A tyrosine on a loop of the target lay against CDR1 of the starting nanobody, in a site that also took in neighbouring helices and strands. The target was a DUF2971 domain-containing protein from Alphaproteobacteria, possibly a single domain of it.

Target sequence: MLDVTDPDTPIYRIFSKSRFLDLLRTRKNGLVNPAKWDDPFENFFLRASVTGPNGEVISISNLAKDWYGQCWTLHEDTDAMWRIYSPGTERDGIKVRTTIRKLFESLYDDADSFAALKYVIGTVSYETEAEIAAFMSGVTFQDIAFGGQATPFARLLCVKREAFAHEKEVRLLFQDLDPKRGANGVALFDFDVNGICDDVVLDPRLTETEAAALTDELKRAGCTLPIGRSPLYRVPAFSISLQ

Starting nanobody: DVQLVESGGGLVQAGGSLRLSCAASGFTYDSPYDYWGRQAPGKGREWVSGISWSGTKTAYASSVKGRFTISRDNAKNTLYLQMNNLKPEDTALYYCVKKGFYFDSGLWYNGGSDYWGQGTQVTVSS

Here is the predicted structure of the unmutated complex.
Amino acid sequence: MLDVTDPDTPIYRIFSKSRFLDLLRTRKNGLVNPAKWDDPFENFFLRASVTGPNGEVISISNLAKDWYGQCWTLHEDTDAMWRIYSPGTERDGIKVRTTIRKLFESLYDDADSFAALKYVIGTVSYETEAEIAAFMSGVTFQDIAFGGQATPFARLLCVKREAFAHEKEVRLLFQDLDPKRGANGVALFDFDVNGICDDVVLDPRLTETEAAALTDELKRAGCTLPIGRSPLYRVPAFSISLQ
Amino acid sequence: DVQLVESGGGLVQAGGSLRLSCAASGFTYDSPYDYWGRQAPGKGREWVSGISWSGTKTAYASSVKGRFTISRDNAKNTLYLQMNNLKPEDTALYYCVKKGFYFDSGLWYNGGSDYWGQGTQVTVSS
């Protein structure tokens, strides 16, 4: 099992090429409202509702509207990750490596020297439907509706069904207590890729020529990190004796 | 037991320099962000300079920018403040602060209490 109690454990994310180029140019990382996450399995509970004390029905998605997040993984390199996040014939996903601690460092707002910005970084818990139901029965409406450092609601945003346990997700979460920060479901924070990340890895399905061209493009865009290729589909050199 | 212990303060003439140190011990997890603050007689607390654990993010109050340099040595769990071209208005009790950094129930967060040192006195004579 992964050591999630060590904040220096490596974590990974594949960005689309266009988003990674934007990261390099703007030095801004976008955290996205859970309703806008690209993977519908990451937010299945947003389609649920809770019943308030007076019988009113309140959607979880409405309660989550002030939250923003970004998904990372503990997996160093998997076929599923490349096929999901580097799809199509382009295969131009850009995988970066960092740590929970460094990702947390990227969220401090230097312009607000004494402000205590409240951030949460959580490992995703993969539960059976019965376990999810038990967890949800213990969450009060007031915890959800009035949250500050709303640990139960942040924990709810870090739960997925057991069938998705292969993802080994880590979620960076922020509840926006200052509406100036978010726009159109995206909250932007300073993020110097070259200073926060440790390396870049390209899709293992690229040809040598394609990988070289993409590497040159990233370097021209200002990437100073080591750029490599995933060895995932490299054929091992071995022989079998037919005796 | 967690401890933050400042040292390096003292009496110095205007234009002089001092280097403050803050030794941290007993923390389970080093905070991603630490800072120096100061409190002059008759004034409230003032943030002076902050630094990320990796050292890649630093910030300074406008009153000290260009004169003070924050740094850290993570192997020694020590935070430093190099203070140059000191002025009488820099006279204050200087203290280090380690921002709260907690793990509970699968969640890392920066809520809760920060940790404060007792401070070291810096006095700048004219």
């Amino acid at each position: 099992m992964l050591d999630v109690t060590d904040p220096d454990t490596p974590i990974y994310r594949i960005f689309s090429k266009s988003r990674f180029l934007d990261l390099l140019r703007t030095r801004k990382n976008g955290l996205v409202n859970p309703a806008k996450w690209d993977d519908p399995f990451e937010n299945f509970f947003l389609r649920a509702s809770v019943t308030g004390p007076n019988g009113e029905v309140i959607s979880i998605s409405n309660l989550a509207k002030d939250w923003y997040g970004q998904c990372w993984t503990l997996h160093e390199d998997t076929d599923a990750m490349w096929r999901i996040y580097s799809p199509g014939t382009e295969r131009d996903g850009i995988k970066v490596r960092t740590t929970i601690r460094k990702l947390f460092e990227s969220l401090y707002d230097d312009a607000d020297s004494f402000a205590a910005l409240k951030y949460v970084i959580g490992t995703v818990s993969y539960e059976t439907e019965a376990e999810i139901a038990a967890f949800m029965s213990g969450v009060t409406f007031q915890d959800i509706a009035f949250g500050g450092q709303a640990t139960p609601f942040a924990r709810l945003l870090c739960v997925k069904r057991e069938a998705f346990a292969h993802e080994k997700e880590v979620r960076l979460l922020f509840q926006d207590l200052d509406p100036k920060r978010g726009a159109n479901g995206v909250a932007l924070f300073d993020f110097d890729v070259n200073g926060i990340c440790d390396d870049v890895v390209l899709d293992p399905r690229l040809t040598e020529t394609e990988a070289a061209a993409l590497t040159d493009e990233l370097k021209r865009a200002g990437c100073t990190l080591p750029i490599g290729r995933s060895p995932l589909y490299r054929v091992p050199a071995f022989s079998i004796s037919l005796q | 037991d967690v401890q933050l212990v400042e040292s390096g303060g003292g009496l110095v003439q205007a234009g002089g320099s001092l280097r403050l140190s803050c030794a941290a011990s007993g923390f389970t997890y080093d905070s991603p962000y630490d800072y120096w603050g100061r409190q002059a007689p008759g004034k409230g607390r003032e943030w002076v300079s902050g630094i990320s654990w990796s050292g890649t993010k630093t910030a300074y109050a406008s009153s000290v920018k260009g004169r003070f340099t924050i740094s850290r040595d993570n192997a020694k769990n020590t935070l430093y403040l190099q203070m140059n071209n000191l002025k009488p208005e820099d006279t204050a009790l200087y203290y280090c602060v380690k921002k709260g950094f907690y793990f509970d129930s699968g969640l890392w967060y920066n809520g809760g209490s920060d940790y404060w040192g007792q401070g070291t006195q810096v006095t700048v004579s004219s």

All structures and outcomes here came from computed predictions, and real binding may differ. Residues are numbered sequentially along each chain, not by an antibody scheme.

That target tyrosine was Y108, which met the binder's P32 and Y33. CDR2 faced the helix bearing the target's R101 and E105, while CDR3 ran along the strand from the target's Y119 to T123. This design was the first lead.

With Y33->G in CDR1, binding was predicted to weaken greatly. The binder's tyrosine had rested on the target's Y108, and the variant could not be placed on the target with confidence. Glycine both removes the side chain and loosens the backbone, and either may have mattered.

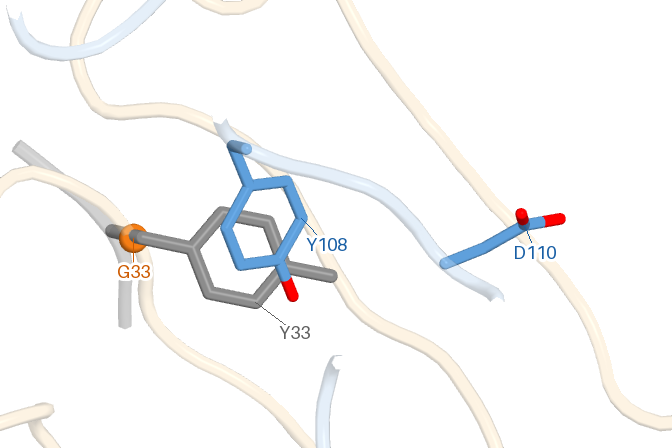
Y33->G near the target's Y108 and D110, with the old side chain gray, the new one orange and target residues blue. Throughout, dashed lines are the polar contacts of just the one model drawn; a bond that most other predictions lack is treated as absent in the text.

K57->R/K99->Q/F101->V was computed to be strongly negative for binding. In CDR2, K57 had hydrogen bonded to the backbone of the target's E105 and Y108. In CDR3, K99 had grazed the target's Y108 and A115, and F101 had lain against its P7 and F104. No reliable pose emerged. Valine would cover less of that nonpolar patch, but the three swaps could not be judged separately.

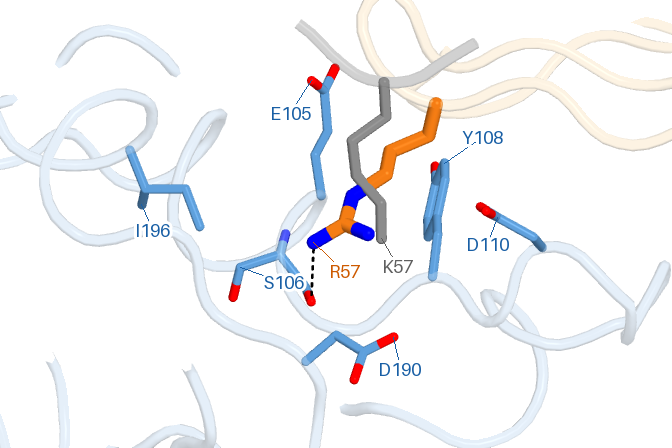
K57->R with the target's E105, S106, Y108 and D110.

With Y33->P, predicted affinity fell sharply. The variant had no dependable pose to set beside the tyrosine's contact with the target's Y108. Proline stiffens the backbone and lacks an amide hydrogen, so placing it directly after the binder's P32 may have distorted CDR1.

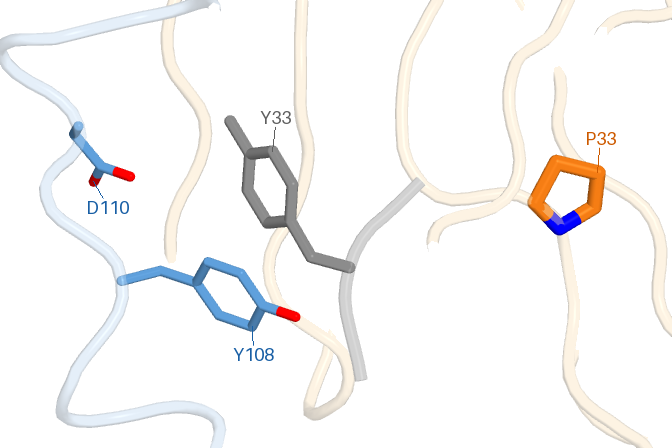
Y33->P laid onto the earlier design's pose, beside the target's Y108 and D110.

The S52->T/S105->G/G111->T variant's engagement with the target likely intensified. In CDR2, T52 stayed against the target's E105, and the adjacent W53 gained a backbone hydrogen bond to it. In CDR3, T111 reached the target's K118 and Q149, where glycine had made no lasting contact. Position 105, however, gave up its backbone bond to the target's R155, and the binder's K57 and N110 each lost a bond. The added packing may have outweighed these losses, though no swap was isolated. All three were carried into the new lead.

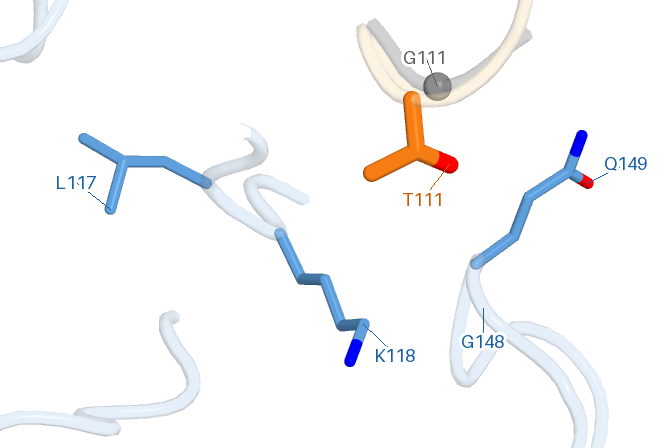
G111->T beside the target's L117, K118, G148 and Q149.

With Y109->F in CDR3, binding was expected to stay about the same. The ring remained on the target's V120 and also reached T151, while small gains and losses appeared elsewhere. The hydroxyl seemed to contribute little. The current lead kept its tyrosine.

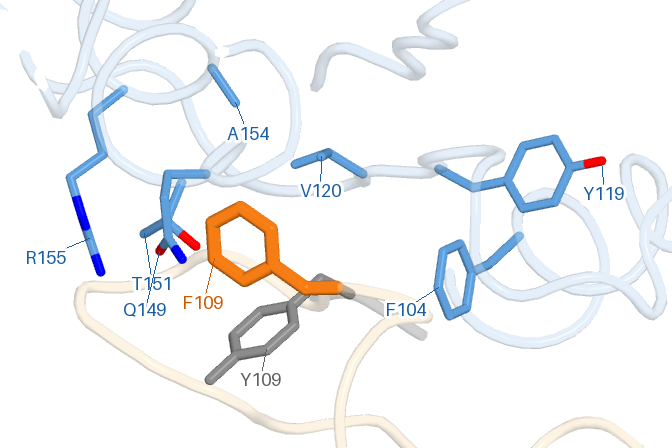
Y109->F among the target's Y119, V120, T151 and R155.

G106->I, also in CDR3, was flat for computed binding. Glycine and isoleucine made the same backbone-to-backbone hydrogen bond with the target's T123, and the larger side chain found nothing new to lean on. A main-chain contact can tolerate quite different residues. The swap was not kept.

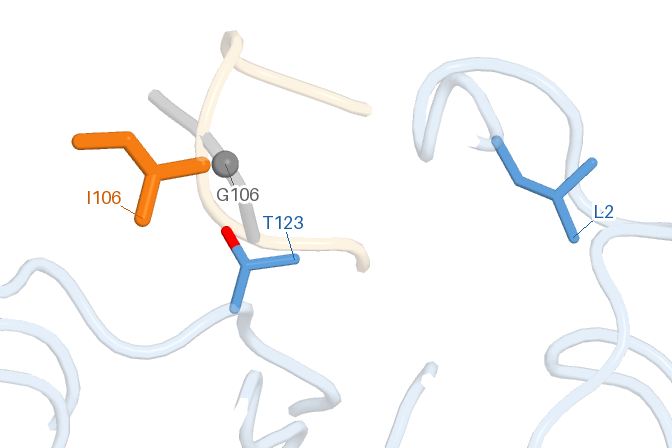
G106->I near the target's L2 and T123.

When the binder carried N110->Y, its modelled affinity dropped steeply. This CDR3 asparagine had nestled against the target's F104 and Y119, bonding to the backbone of Y119 through both its side chain and its main chain. The variant yielded no trustworthy pose. A bulky ring probably could not reproduce the small amide's fit.

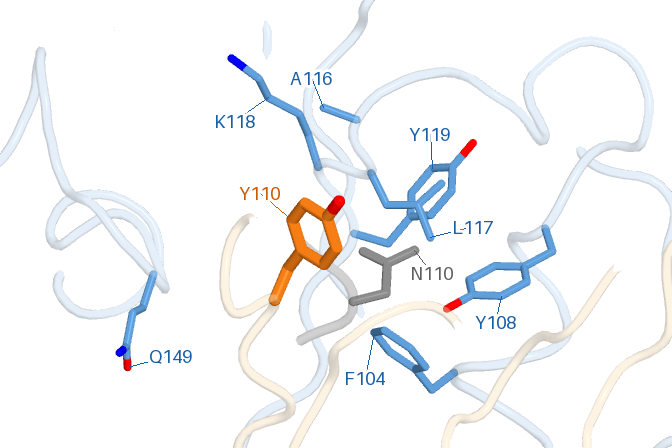
N110->Y among the target's F104, Y108, L117, K118 and Y119.

The G100->A variant's engagement likely faded by a wide margin. Neither residue touched the target steadily, yet the binder's F101 left the target's P7, N110 lost its main-chain pairing with Y119, and D30 lost its bond to R101. New CDR2 contacts did not compensate. The added methyl may have reshaped CDR3 from its base.

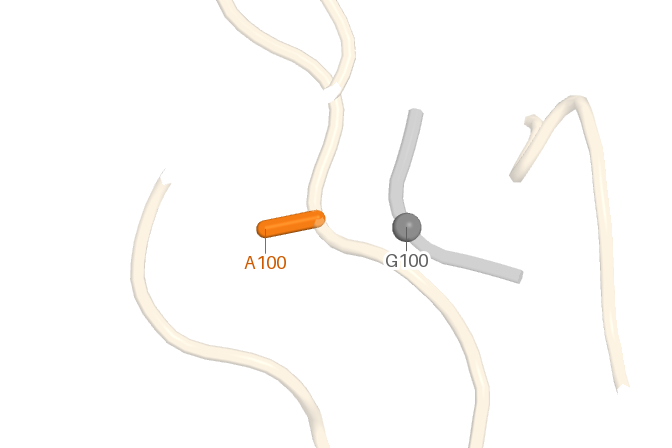
G100->A, with no target residue close enough to be drawn.

With Y33->A, binding was predicted to improve. Alanine kept the contact with the target's Y108 and added F114. Nearby, the binder's Y35 reached the target's A115, framework W47 reached A111, and K57 bonded to the backbone of S106. A methyl group plausibly let the surfaces settle closer while avoiding the backbone effects of glycine and proline, although those had been tried on an earlier lead. A33 was carried forward.

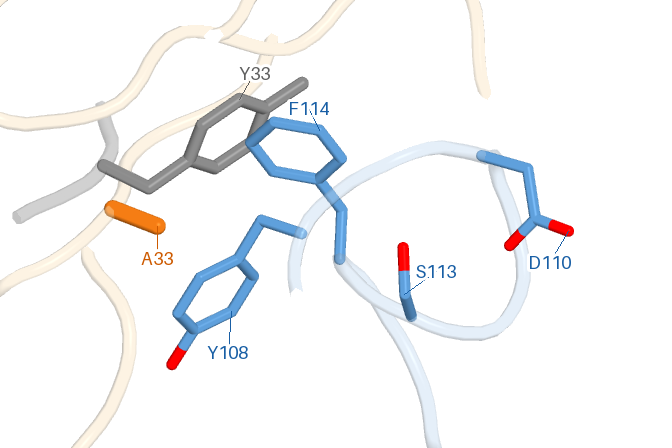
Y33->A with the target's Y108, D110, S113 and F114.

L107->R in CDR3 was computed to be heavily unfavorable for binding. Leucine had sat against the target's V120, G122 and R155, and with arginine the complex could not be modelled confidently. The swap probably spoiled nonpolar packing while bringing a positive charge next to R155.

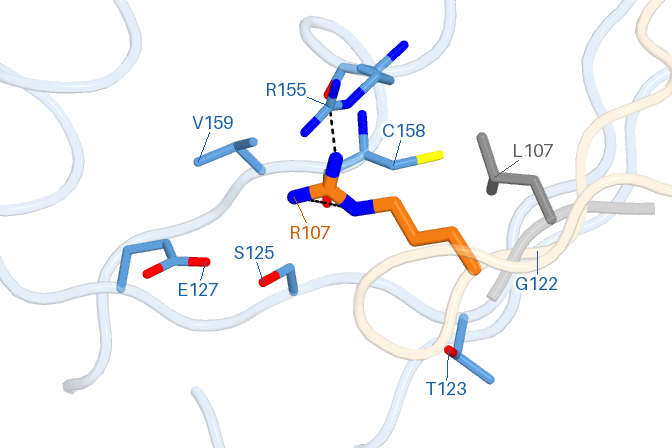
L107->R near the target's G122, T123, R155 and C158.

With N110->F, expected affinity fell a long way. In the current lead, the asparagine hydrogen bonded to the target's Y108 and to the backbone of L117 and Y119. The variant had no credible pose. Phenylalanine's side chain cannot make such bonds, and the similar result with tyrosine suggested that this spot suited a compact polar group.

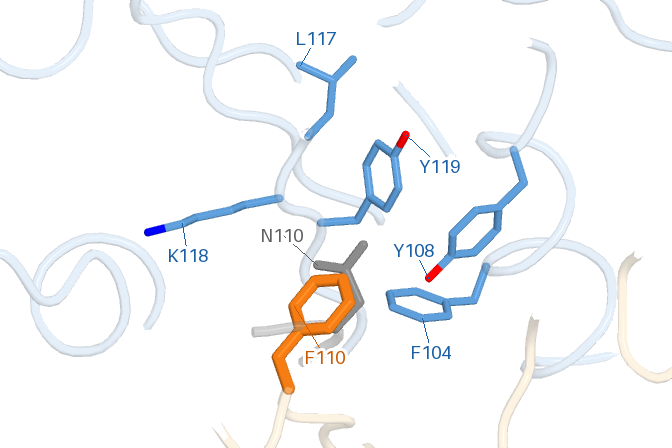
N110->F laid onto the earlier design's pose, among the target's F104, Y108, L117, K118 and Y119.

The T56->I variant likely engaged the target more firmly. This CDR2 threonine had only brushed the target's E105 and G195, whereas isoleucine lay against K102, E105 and I196. Lysine and glutamate have nonpolar stems, and together with I196 these probably formed a ledge for the larger side chain. Farther away, the binder's D104 gained a backbone bond to the target's R155. I56 joined the lead.

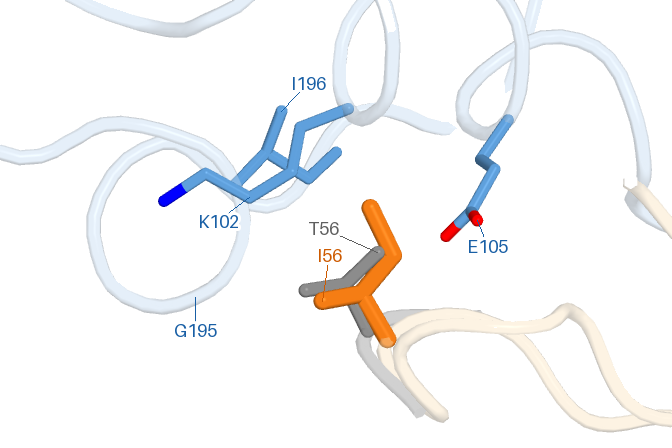
T56->I among the target's K102, E105, G195 and I196.

When Y109->F was introduced into this newer lead, predicted binding hardly moved. Both rings rested on the target's V120 and T151, again suggesting that the ring mattered more than its hydroxyl. Tyrosine stayed.

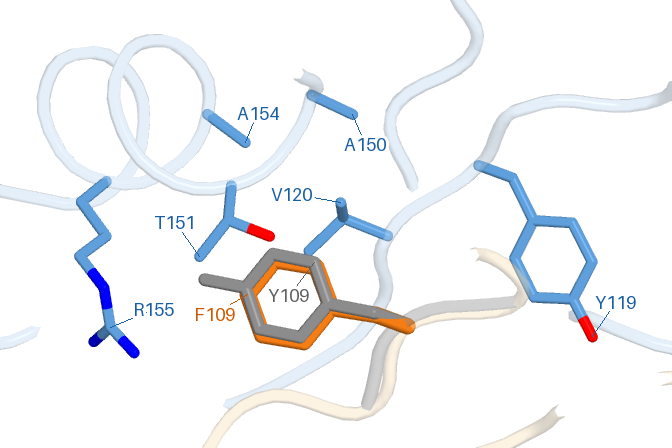
Y109->F with the target's V120, T151, A154 and R155.

Y35->K/G50->A/A59->S came out far below the current lead in computed binding. The CDR1 tyrosine had covered the target's F114 and A115, but lysine only skimmed Y108, D112 and F114. In CDR2, position 50 lost its faint touch on the target's F114, and position 59 moved from F114 to D110. The binder's A33 also left F114, and D30 lost its salt bridge to the target's R101. Uncovering F114 was a plausible cost, though it could not be pinned on one swap.

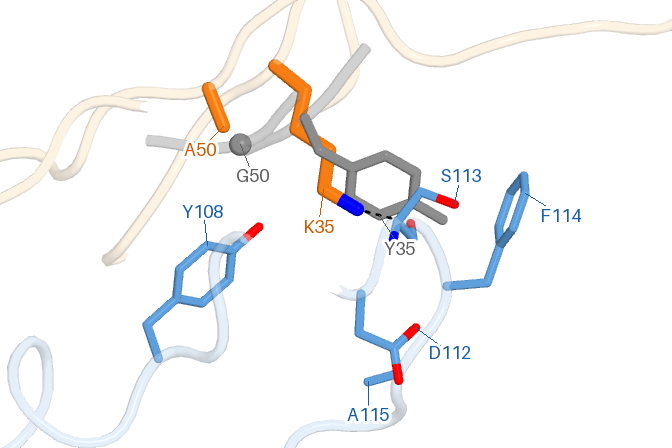
Y35->K/G50->A near the target's Y108, D112, F114 and A115.

When the binder carried A33->F/G50->W/T111->W, its predicted affinity fell. F33 kept alanine's contacts with the target's Y108 and F114, W50 reached Y108, D109 and A111, and W111 extended from K118 to V120 and T151. Meanwhile the binder's T52 lost the target's Y108 and F114, and A59 also lost F114. The large rings may together have pushed CDR2 out of place, so the added surface brought no benefit.

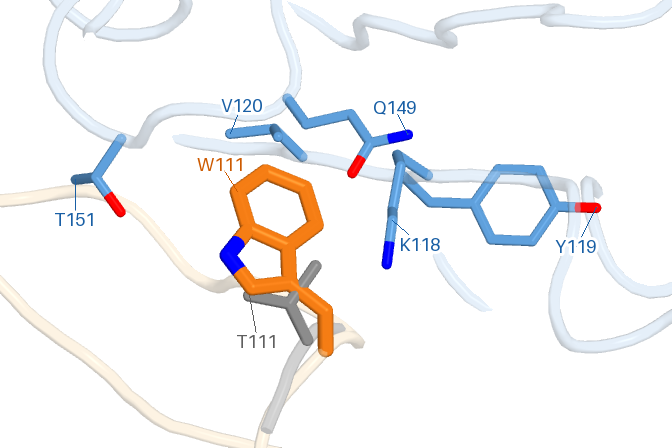
T111->W beside the target's K118, V120, Q149 and T151.

The S54->R/A59->R/N110->F variant's engagement likely diminished greatly. In CDR2, R54 replaced serine's side-chain hydrogen bond to the target's E105 with a salt bridge, but came near the like-charged K102. R59 traded the target's F114 for a salt bridge with D110. F110 touched the target's F104 but lost the bonds to L117 and Y119, and the binder's D30 lost its salt bridge to R101. Since N110->F had been very damaging alone, it could account for the result, leaving the arginines' own effects unknown.

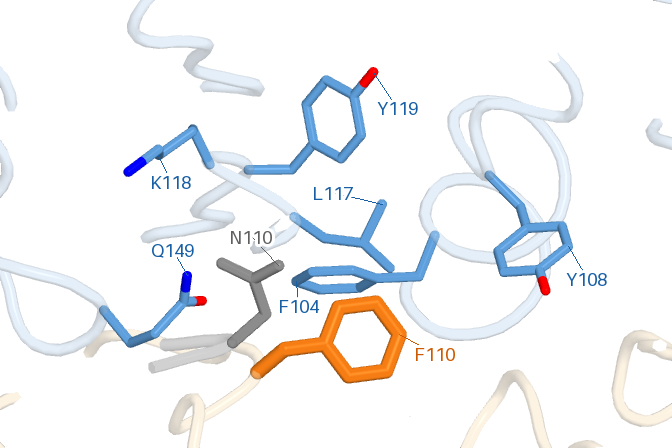
N110->F among the target's F104, Y108, L117, K118 and Y119.

The best design overall carried Y33->A/S52->T/T56->I/S105->G/G111->T. It was predicted to bind far better than the start, with a confidently modelled interface.

Final sequence: DVQLVESGGGLVQAGGSLRLSCAASGFTYDSPADYWGRQAPGKGREWVSGITWSGIKTAYASSVKGRFTISRDNAKNTLYLQMNNLKPEDTALYYCVKKGFYFDGGLWYNTGSDYWGQGTQVTVSS

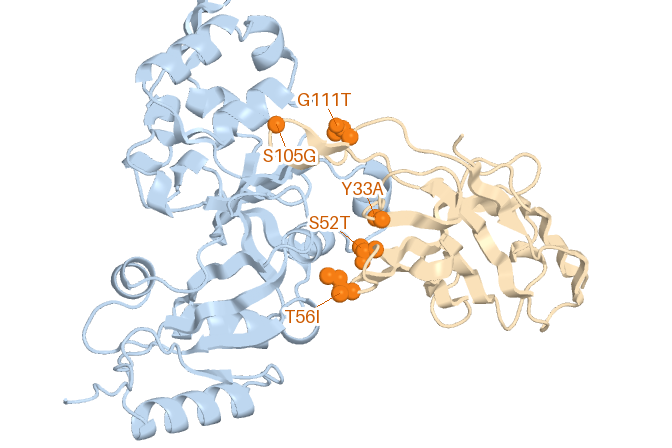
The final complex, with the target pale blue, the binder pale orange and side chains that differ from the start as orange spheres.

Against this target, the predictions favored a CDR3 paired with the strand through the backbones of the binder's G106, W108 and N110. They favored a small amide at binder position 110, a nonpolar leucine at 107 against the target's V120 and R155, and an aromatic ring at 109, with or without its hydroxyl. The binder's W108, never varied, lay against the target's P7, I100 and I121.

Around the target's Y108 and F114, the favored arrangement was alanine at binder position 33, with Y35, W47, T52 and A59 close by. Along the helix, it was a branched nonpolar residue at binder position 56, with T52 and S54 hydrogen bonding to the target's E105. In the final model, the binder's acidic D30 and D104 paired with the target's R101 and R155, respectively.

The predictions argued against aromatics at binder position 110, arginine at 107, glycine or proline at 33, and even a methyl group at 100. Combinations that pulled the binder off the target's F114 also fared poorly, even when they added large rings or new salt bridges.